The target is the galactitol-specific phosphotransferase enzyme IIB component from Virgibacillus.

Target sequence: MIKILVICGTGVATSTMVKEKIREWLEKEKLIHQVSLFQSSVAEAVNQYDMYDFVISTTIVPDEMKDYVIDGTPFISGIGVEEMYQIIREKVFS

Starting nanobody, numbered sequentially along the chain: QVQLQESGGGLVQPGGSLRLSCAASGTNFRGKDMGWYRQAPGKERELVASIFRNGRIRYAESVEGRFTISRDNVKNTLYLQMNSLKPEDTAMYYCRDLNKLSWGQGTQVTVSS

Structure prediction before any mutation:
């Protein structure tokens, strides 16, 4: 079971959109049963991010977690998103 | 900023061995999933081996039994031991943090007599 965290800024609309785009792709690829999607604030994520297999944010995060966090904008735009999906596939087939 | 530096490539005869290393700065490998990829001329980049933070390891079929991925969390270094090398293994080899999208510059492995 692969755990994906989507980090929320002050509002949750963008992070919810990213989460739903990933869910739609997982359903299309028949991987939905192998992935759990989570959502949390930056404050909550600071203490928990290393528990997840993939961490995505569309908001600014503290420097201590930047190395674990990937920009989520490509999931919304569709531009450059295929490499992100490829990483998810590779983690699922571990 | 995280930087990954691959080393250990070179020219080797078929049947030979090489050990690739990947050193990280600005990050700790302990909590990360890591992998080795390769790209041969005219081909797409492909996964060679992965090592996950829970200790699980996966190999591409083409290298299973010949290559061994490992890591040393004290030295913050990822390794790929390549044995029984074949001309088909000739490629640029890249170390990758599977939590990020950026790539290093790679190290060239050439297997030729």
């Amino acid at each position: 079971m692969i755990k994906i965290l989507v980090i929320c800024g002050t509002g949750v609309a963008t992070s919810t959109m990213v989460k739903e785009k990933i869910r739609e792709w997982l359903e299309k690829e028949k991987l939905i049963h192998q992935v759990s999607l989570f959502q949390s604030s930056v404050a909550e994520a600071v203490n928990q991010y290393d528990m997840y297999d993939f961490v995505i944010s569309t908001t600014i995060v503290p420097d201590e977690m930047k190395d674990y966090v990937i920009d989520g904008t490509p999931f919304i735009s569709g531009i450059g998103v295929e490499e992100m999906y490829q990483i998810i596939r590779e983690k699922v087939f571990s | 900023q995280v930087q990954l530096q691959e080393s250990g490539g070179g020219l080797v005869q078929p049947g030979g061995s090489l050990r690739l290393s990947c050193a990280a700065s600005g990050t700790n490998f302990r909590g990360k999933d890591m992998g080795w990829y390769r790209q041969a001329p005219g081909k797409e980049r492909e996964l060679v081996a992965s090592i996950f933070r829970n200790g699980r390891i996966r190999y591409a079929e083409s290298v299973e039994g010949r290559f061994t991925i490992s890591r040393d969390n004290v030295k913050n270094t990822l390794y790929l031991q390549m044995n029984s090398l074949k001309p088909e293994d000739t490629a640029m080899y890249y170390c990758r943090d599977l939590n990020k999208l950026s790539w290093g510059q790679g190290t060239q492995v050439t297997v030729s007599s």

All structures and outcomes here are computed predictions, untested by experiment.

## Trial 1: positions 56, 58 and 101

Per the model, binding drops sharply after swapping the nanobody's arginine 56 to tyrosine, arginine 58 to threonine and leucine 101 to isoleucine. In the starting design, Arg56 grazes target Ser94, Arg58 hydrogen-bonds to the backbone of target Phe93, and Leu101 rests against target Ile70, Glu83 and Met84. The variant cannot be placed reliably, so its contacts are unknown. The starting design remains the current lead.

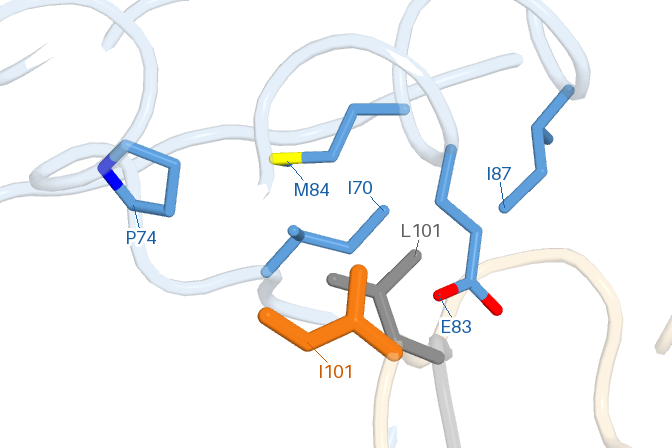
Leucine 101 to isoleucine near target Ile70, Glu83 and Met84, with the old side chain gray, the new one orange and target residues blue. Dashes in these pictures mark polar contacts in a single prediction; the description keeps to bonds found in a majority of the models.

## Trial 2: positions 98 and 99

The variant with leucine 98 to tyrosine and asparagine 99 to glycine will presumably bind far more weakly than the current lead. The Leu98 backbone hydrogen-bonds to target Lys91, while Asn99 lightly contacts target residues including Asp53 and Tyr68. No dependable complex emerges. Glycine may loosen this CDR3 loop, though the trial does not separate the swaps.

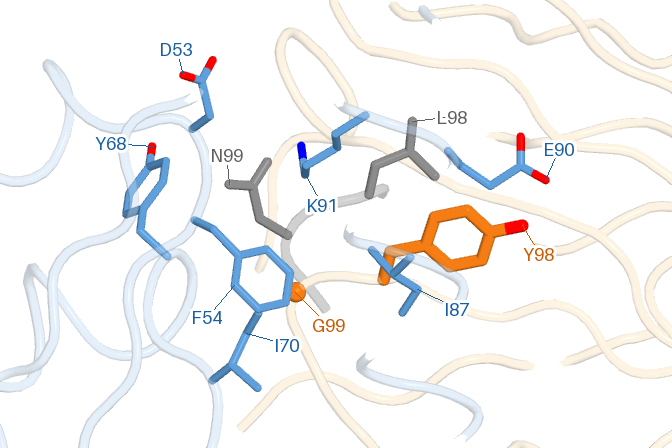
Leucine 98 to tyrosine and asparagine 99 to glycine near target Asp53, Tyr68, Ile87 and Lys91.

## Trial 3: positions 33, 97 and 101

Swapping aspartate 33 to glycine, aspartate 97 to serine and leucine 101 to threonine badly hurts predicted binding. Glycine cannot keep Asp33's salt bridge to target Lys91, and threonine offers target Ile70 and Met84 less nonpolar surface than leucine. Asp97 has no stable target partner. Any of the swaps could contribute, and the new arrangement is uncertain.

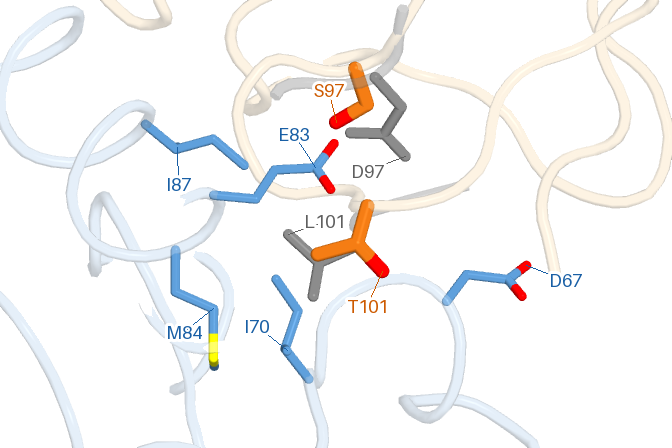
Leucine 101 to threonine and aspartate 97 to serine, overlaid on the earlier pose near target Asp67, Ile70 and Met84.

## Trial 4: positions 97 and 101

After aspartate 97 to valine and leucine 101 to valine, modelled binding falls steeply. Valine is shorter than leucine and may not reach target Ile70 and Met84 as well. Asp97 could also matter indirectly by shaping CDR3. The prediction is too uncertain about the new contacts to distinguish these explanations.

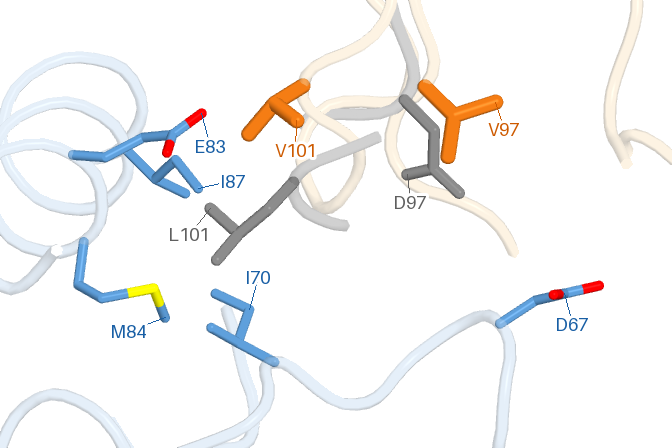
Leucine 101 to valine and aspartate 97 to valine near target Asp67, Ile70 and Met84.

## Trial 5: positions 52, 53 and 96

With phenylalanine 52 to tyrosine, arginine 53 to proline and arginine 96 to serine, the nanobody is expected to bind much more weakly than the current lead. Phe52 lies against target Lys91 and Ser94, while Arg53 and Arg96 form salt bridges with target Asp53 and Glu83, respectively. Removing both charges from an acidic face may explain why the variant finds no clear position.

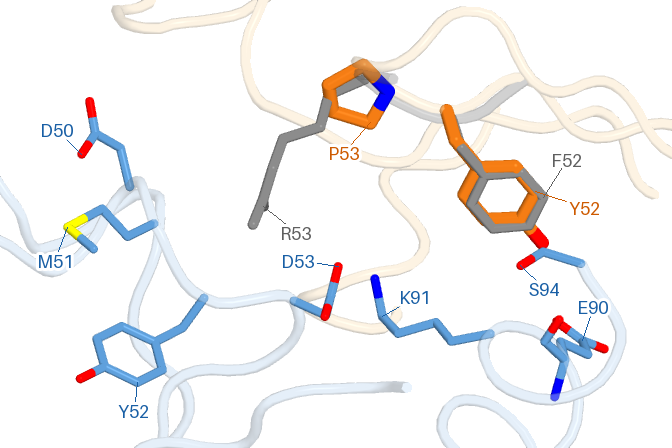
Phenylalanine 52 to tyrosine and arginine 53 to proline, overlaid on the earlier pose near target Tyr52, Asp53 and Lys91.

## Trial 6: positions 52 and 53

Swapping phenylalanine 52 to arginine and arginine 53 to serine hurts computed binding. The new contacts are unresolved, but serine cannot form a salt bridge to target Asp53. Arginine at 52 also replaces an aromatic ring with a positive charge where target Lys91 could repel it.

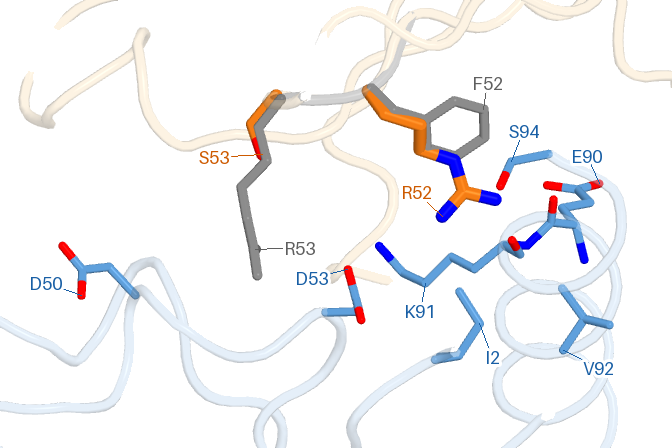
Phenylalanine 52 to arginine and arginine 53 to serine, overlaid on the earlier pose near target Asp53, Glu90 and Lys91.

## Trial 7: positions 53 and 56

Per the model, arginine 53 to proline with arginine 56 to asparagine sends binding far downward. Besides its salt bridge, Arg53 leans on target Tyr52 and hydrogen-bonds to its backbone, whereas Arg56 only brushes the target. Proline, which removes that side chain and constrains CDR2, is the likelier cause, although no trustworthy structure confirms it.

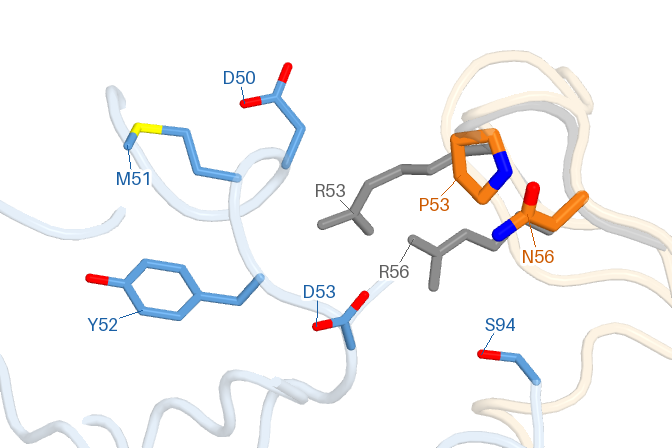
Arginine 53 to proline and arginine 56 to asparagine, overlaid on the earlier pose near target Tyr52, Asp53 and Ser94.

## Trial 8: positions 28 and 33

The variant with asparagine 28 to serine and aspartate 33 to serine will presumably bind far more weakly than the current lead. Asn28 only skims target Tyr68, but Asp33 pairs with target Lys91. The variant's placement is unclear, and losing that charge pair is a plausible cause shared with trial 3.

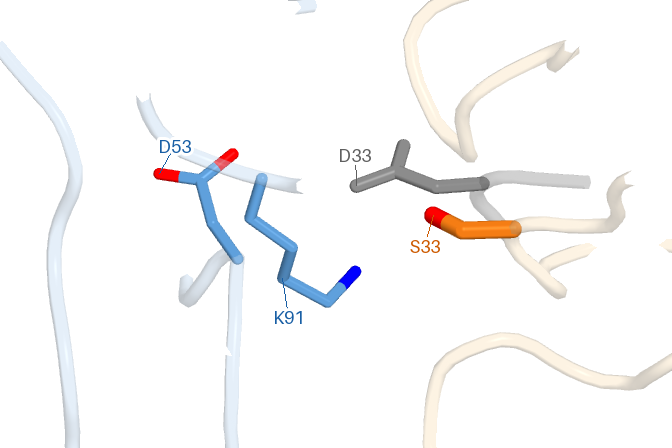
Aspartate 33 to serine near target Asp53 and Lys91.

## Trial 9: positions 98 and 101

Swapping leucine 98 to phenylalanine and leucine 101 to phenylalanine greatly harms predicted binding. No convincing fit results, and a rigid ring may sit poorly where Leu101 meets target Ile70, Glu83 and Met84. Isoleucine, threonine and valine at 101 also accompany large losses, suggesting that leucine's shape matters, though none is tested alone.

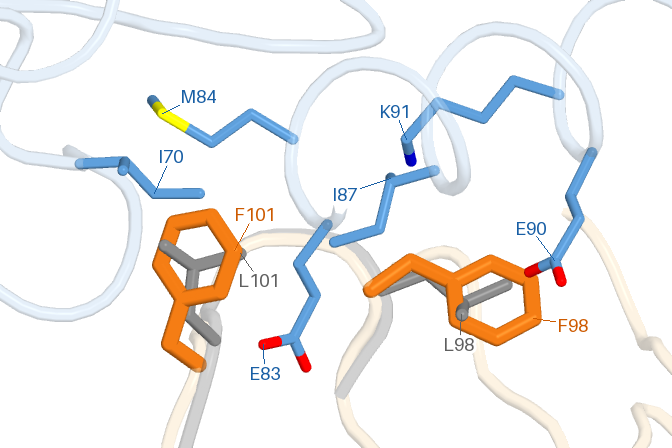
Leucine 101 to phenylalanine and leucine 98 to phenylalanine, overlaid on the earlier pose near target Ile70, Met84 and Ile87.

## Trial 10: positions 98 and 102

After leucine 98 to tyrosine and serine 102 to tyrosine, modelled binding moves upward, and this variant becomes the current lead. Tyr98 trades a backbone hydrogen bond to target Lys91 for packing against Ile87 and Glu90 on the same helix. Target Glu90 loses its hydrogen bond with binder Tyr37 but gains one with binder Ser50, plus contact with Phe52 and a salt bridge with Arg58.

Position 102 has no lasting target contact before or after, so contacts do not explain its role. Tyr98 also appears in trial 2, so the accompanying swap evidently matters.

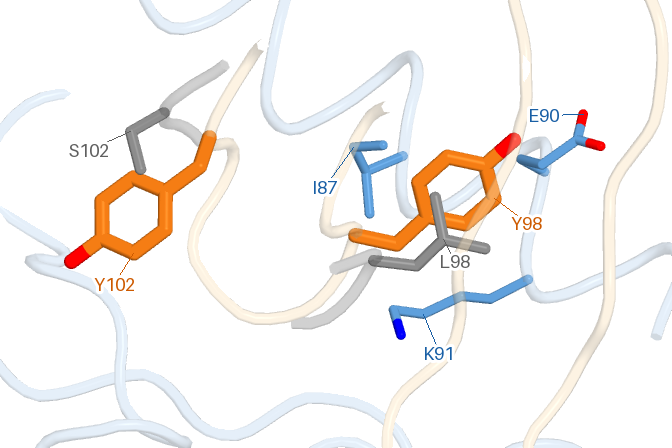
Leucine 98 to tyrosine and serine 102 to tyrosine, shown with target Ile87, Glu90 and Lys91.

## Trial 11: positions 30, 53 and 96

With arginine 30 to phenylalanine, arginine 53 to glutamine and arginine 96 to tyrosine, binding is expected to be much weaker than in the current lead. Arg30 bonds to target Tyr68 through its own backbone. Arg53 pairs with target Asp53, and Arg96 pairs with target Glu83 while hydrogen-bonding to Gln86. The variant has no settled orientation, perhaps because neutral replacements cannot keep those salt bridges.

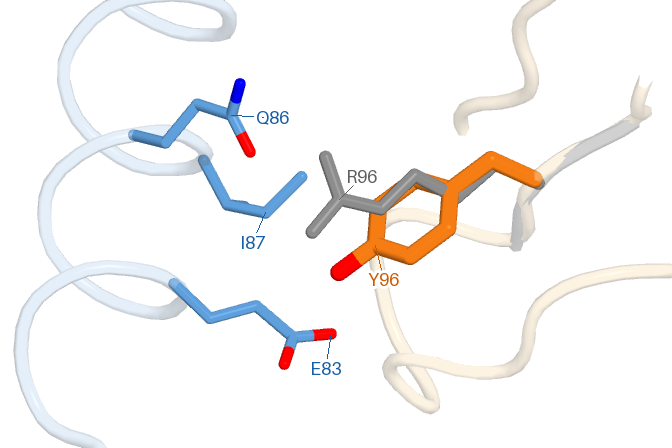
Arginine 96 to tyrosine, overlaid on the earlier pose near target Glu83, Gln86 and Ile87.

## Trial 12: positions 50, 58 and 98

Swapping serine 50 to lysine, arginine 58 to asparagine and tyrosine 98 to tryptophan severely hurts computed binding. The original residues all meet target Glu90, through a hydrogen bond, a salt bridge and packing, respectively. The new contacts are unknown, but lysine and tryptophan may crowd this spot while asparagine gives up the salt bridge.

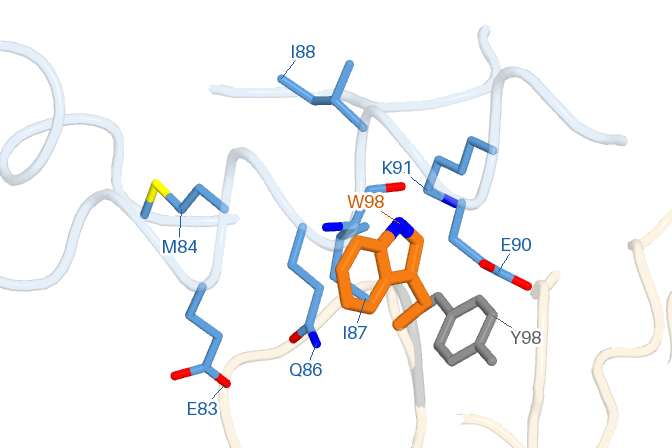
Tyrosine 98 to tryptophan, overlaid on the earlier pose near target Ile87, Glu90 and Lys91.

## Trial 13: positions 31, 56 and 100

Per the model, binding rises after glycine 31 to leucine, arginine 56 to serine and lysine 100 to threonine, and all three pass into the current lead. Where Gly31 hardly reaches target Tyr68, Leu31 rests against target Asp50 and Tyr68 and bonds to the latter through its own backbone. Ser56 and Thr100 still touch target Ser94 and Asp67, respectively, but lose hydrogen bonds to the target backbone.

Binder Thr27 and Asn28 gain hydrogen bonds to target Asp67 and Tyr49, while losses include Arg53's salt bridge. A closer CDR1 fit may outweigh the losses, though no swap is isolated.

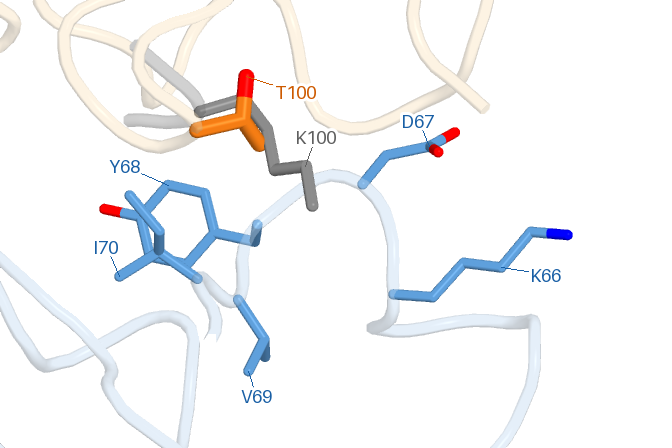
Lysine 100 to threonine near target Asp67, Tyr68 and Val69.

## Trial 14: positions 98 and 99

The variant with tyrosine 98 to asparagine and asparagine 99 to phenylalanine will presumably bind far more weakly than the current lead. It removes the ring lying on target Ile87 and Glu90, along with the Asn99 amide that hydrogen-bonds to the backbone of target Asp53. Phenylalanine's side chain cannot replace that bond, which may contribute to the poorly defined complex.

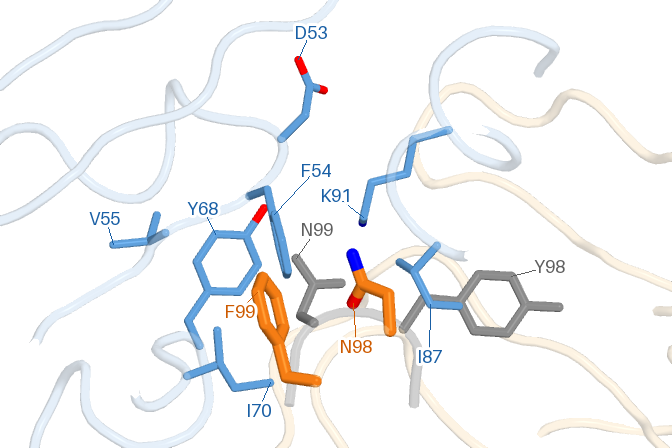
Asparagine 99 to phenylalanine and tyrosine 98 to asparagine, overlaid on the earlier pose near target Asp53, Tyr68 and Ile87.

## Trial 15: positions 27 and 96

Swapping threonine 27 to asparagine and arginine 96 to asparagine badly hurts predicted binding. Thr27 bonds to target Asp67 through its own backbone, which asparagine could in principle do too. Arg96's salt bridge to target Glu83 requires a charge, making it the stronger suspect, although the variant's contacts cannot be established.

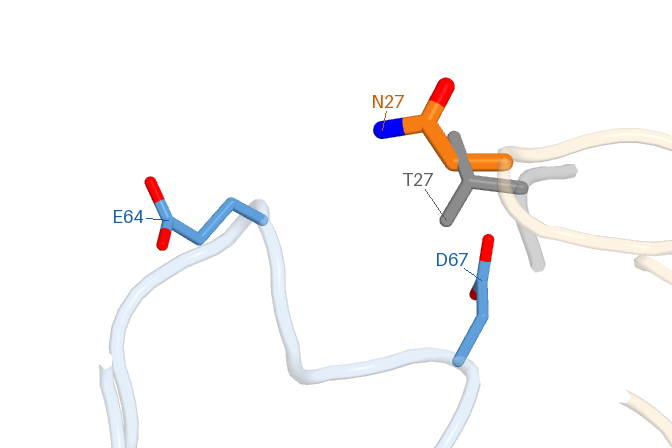
Threonine 27 to asparagine near target Glu64 and Asp67.

## Trial 16: positions 31, 33 and 58

After leucine 31 to proline, aspartate 33 to proline and arginine 58 to leucine, modelled binding drops a long way. The swaps remove the charges that pair Asp33 with target Lys91 and Arg58 with target Glu90. Two prolines may also distort CDR1 beside target Asp50 and Tyr68. The resulting geometry is unreliable.

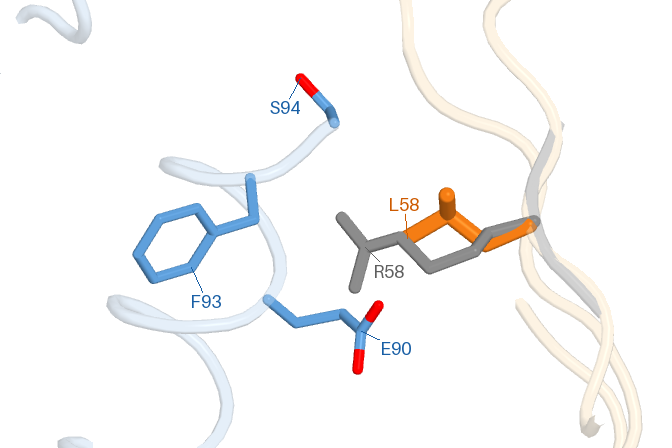
Arginine 58 to leucine, overlaid on the earlier pose near target Glu90, Phe93 and Ser94.

## Trial 17: positions 57 and 98

With isoleucine 57 to threonine and tyrosine 98 to leucine, the nanobody is expected to bind more strongly than the current lead, and both swaps are kept. Leu98 gives up contact with target Glu90, stays against Ile87 and regains its backbone hydrogen bond to Lys91. Neither residue at 57 consistently touches the target.

Binder Val2 and Gly26 now engage target Tyr68 as Leu31 releases it, and Lys32 pairs with target Asp50. Binder Thr27 and Asn28 lose their hydrogen bonds to the target. The gain may reflect this wider adjustment and cannot be assigned to either swap.

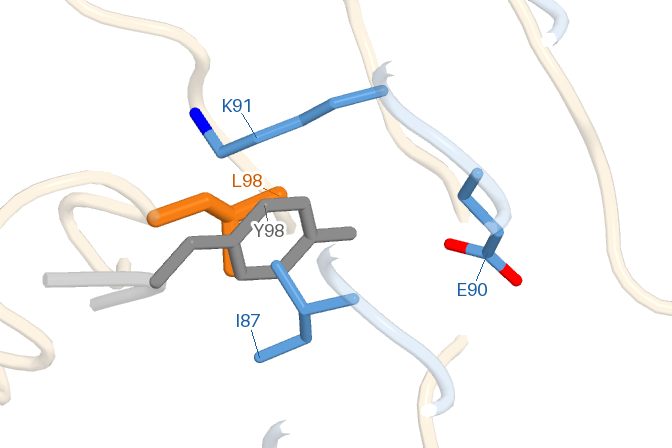
Tyrosine 98 to leucine near target Ile87, Glu90 and Lys91.

## The final design and what the target favors

The best design is that of trial 17: QVQLQESGGGLVQPGGSLRLSCAASGTNFRLKDMGWYRQAPGKERELVASIFRNGSTRYAESVEGRFTISRDNVKNTLYLQMNSLKPEDTAMYYCRDLNTLYWGQGTQVTVSS

It is predicted to bind far better than the start, with a confidently modelled interface. It carries glycine 31 to leucine, arginine 56 to serine, isoleucine 57 to threonine, lysine 100 to threonine and serine 102 to tyrosine. Position 98 is leucine again.

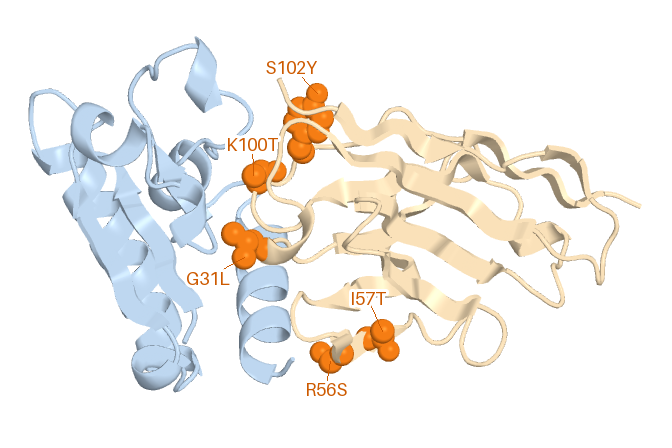
The final complex, with the target pale blue, the binder pale orange and side chains that differ from the start as orange spheres.

The predictions favor matched charges: binder Asp33 against target Lys91, and binder Lys32, Arg53 and Arg96 against target Asp50, Asp53 and Glu83. They also favor a long hydrogen-bond donor, Arg58, near target Glu90 and Phe93, and a small polar residue, Asn99, by target Asp53 and Lys91.

For packing, they favor Leu101 on target Ile70 and Met84, aromatic Phe52 on target Glu90, Lys91 and Ser94, and leucine or tyrosine at 98, depending on context, on target Ile87. Binder Leu31 covers target Asp50, while Val2, Thr100 and Tyr102 line the target loop at Asp67 and Tyr68.

Because every trial combines swaps, these preferences are inferences. The predictions argue against removing the binder's charges at 33, 53, 58 or 96, replacing Leu101, putting glycine or a bulky ring at 99, or introducing proline where CDR1 and CDR2 meet the target.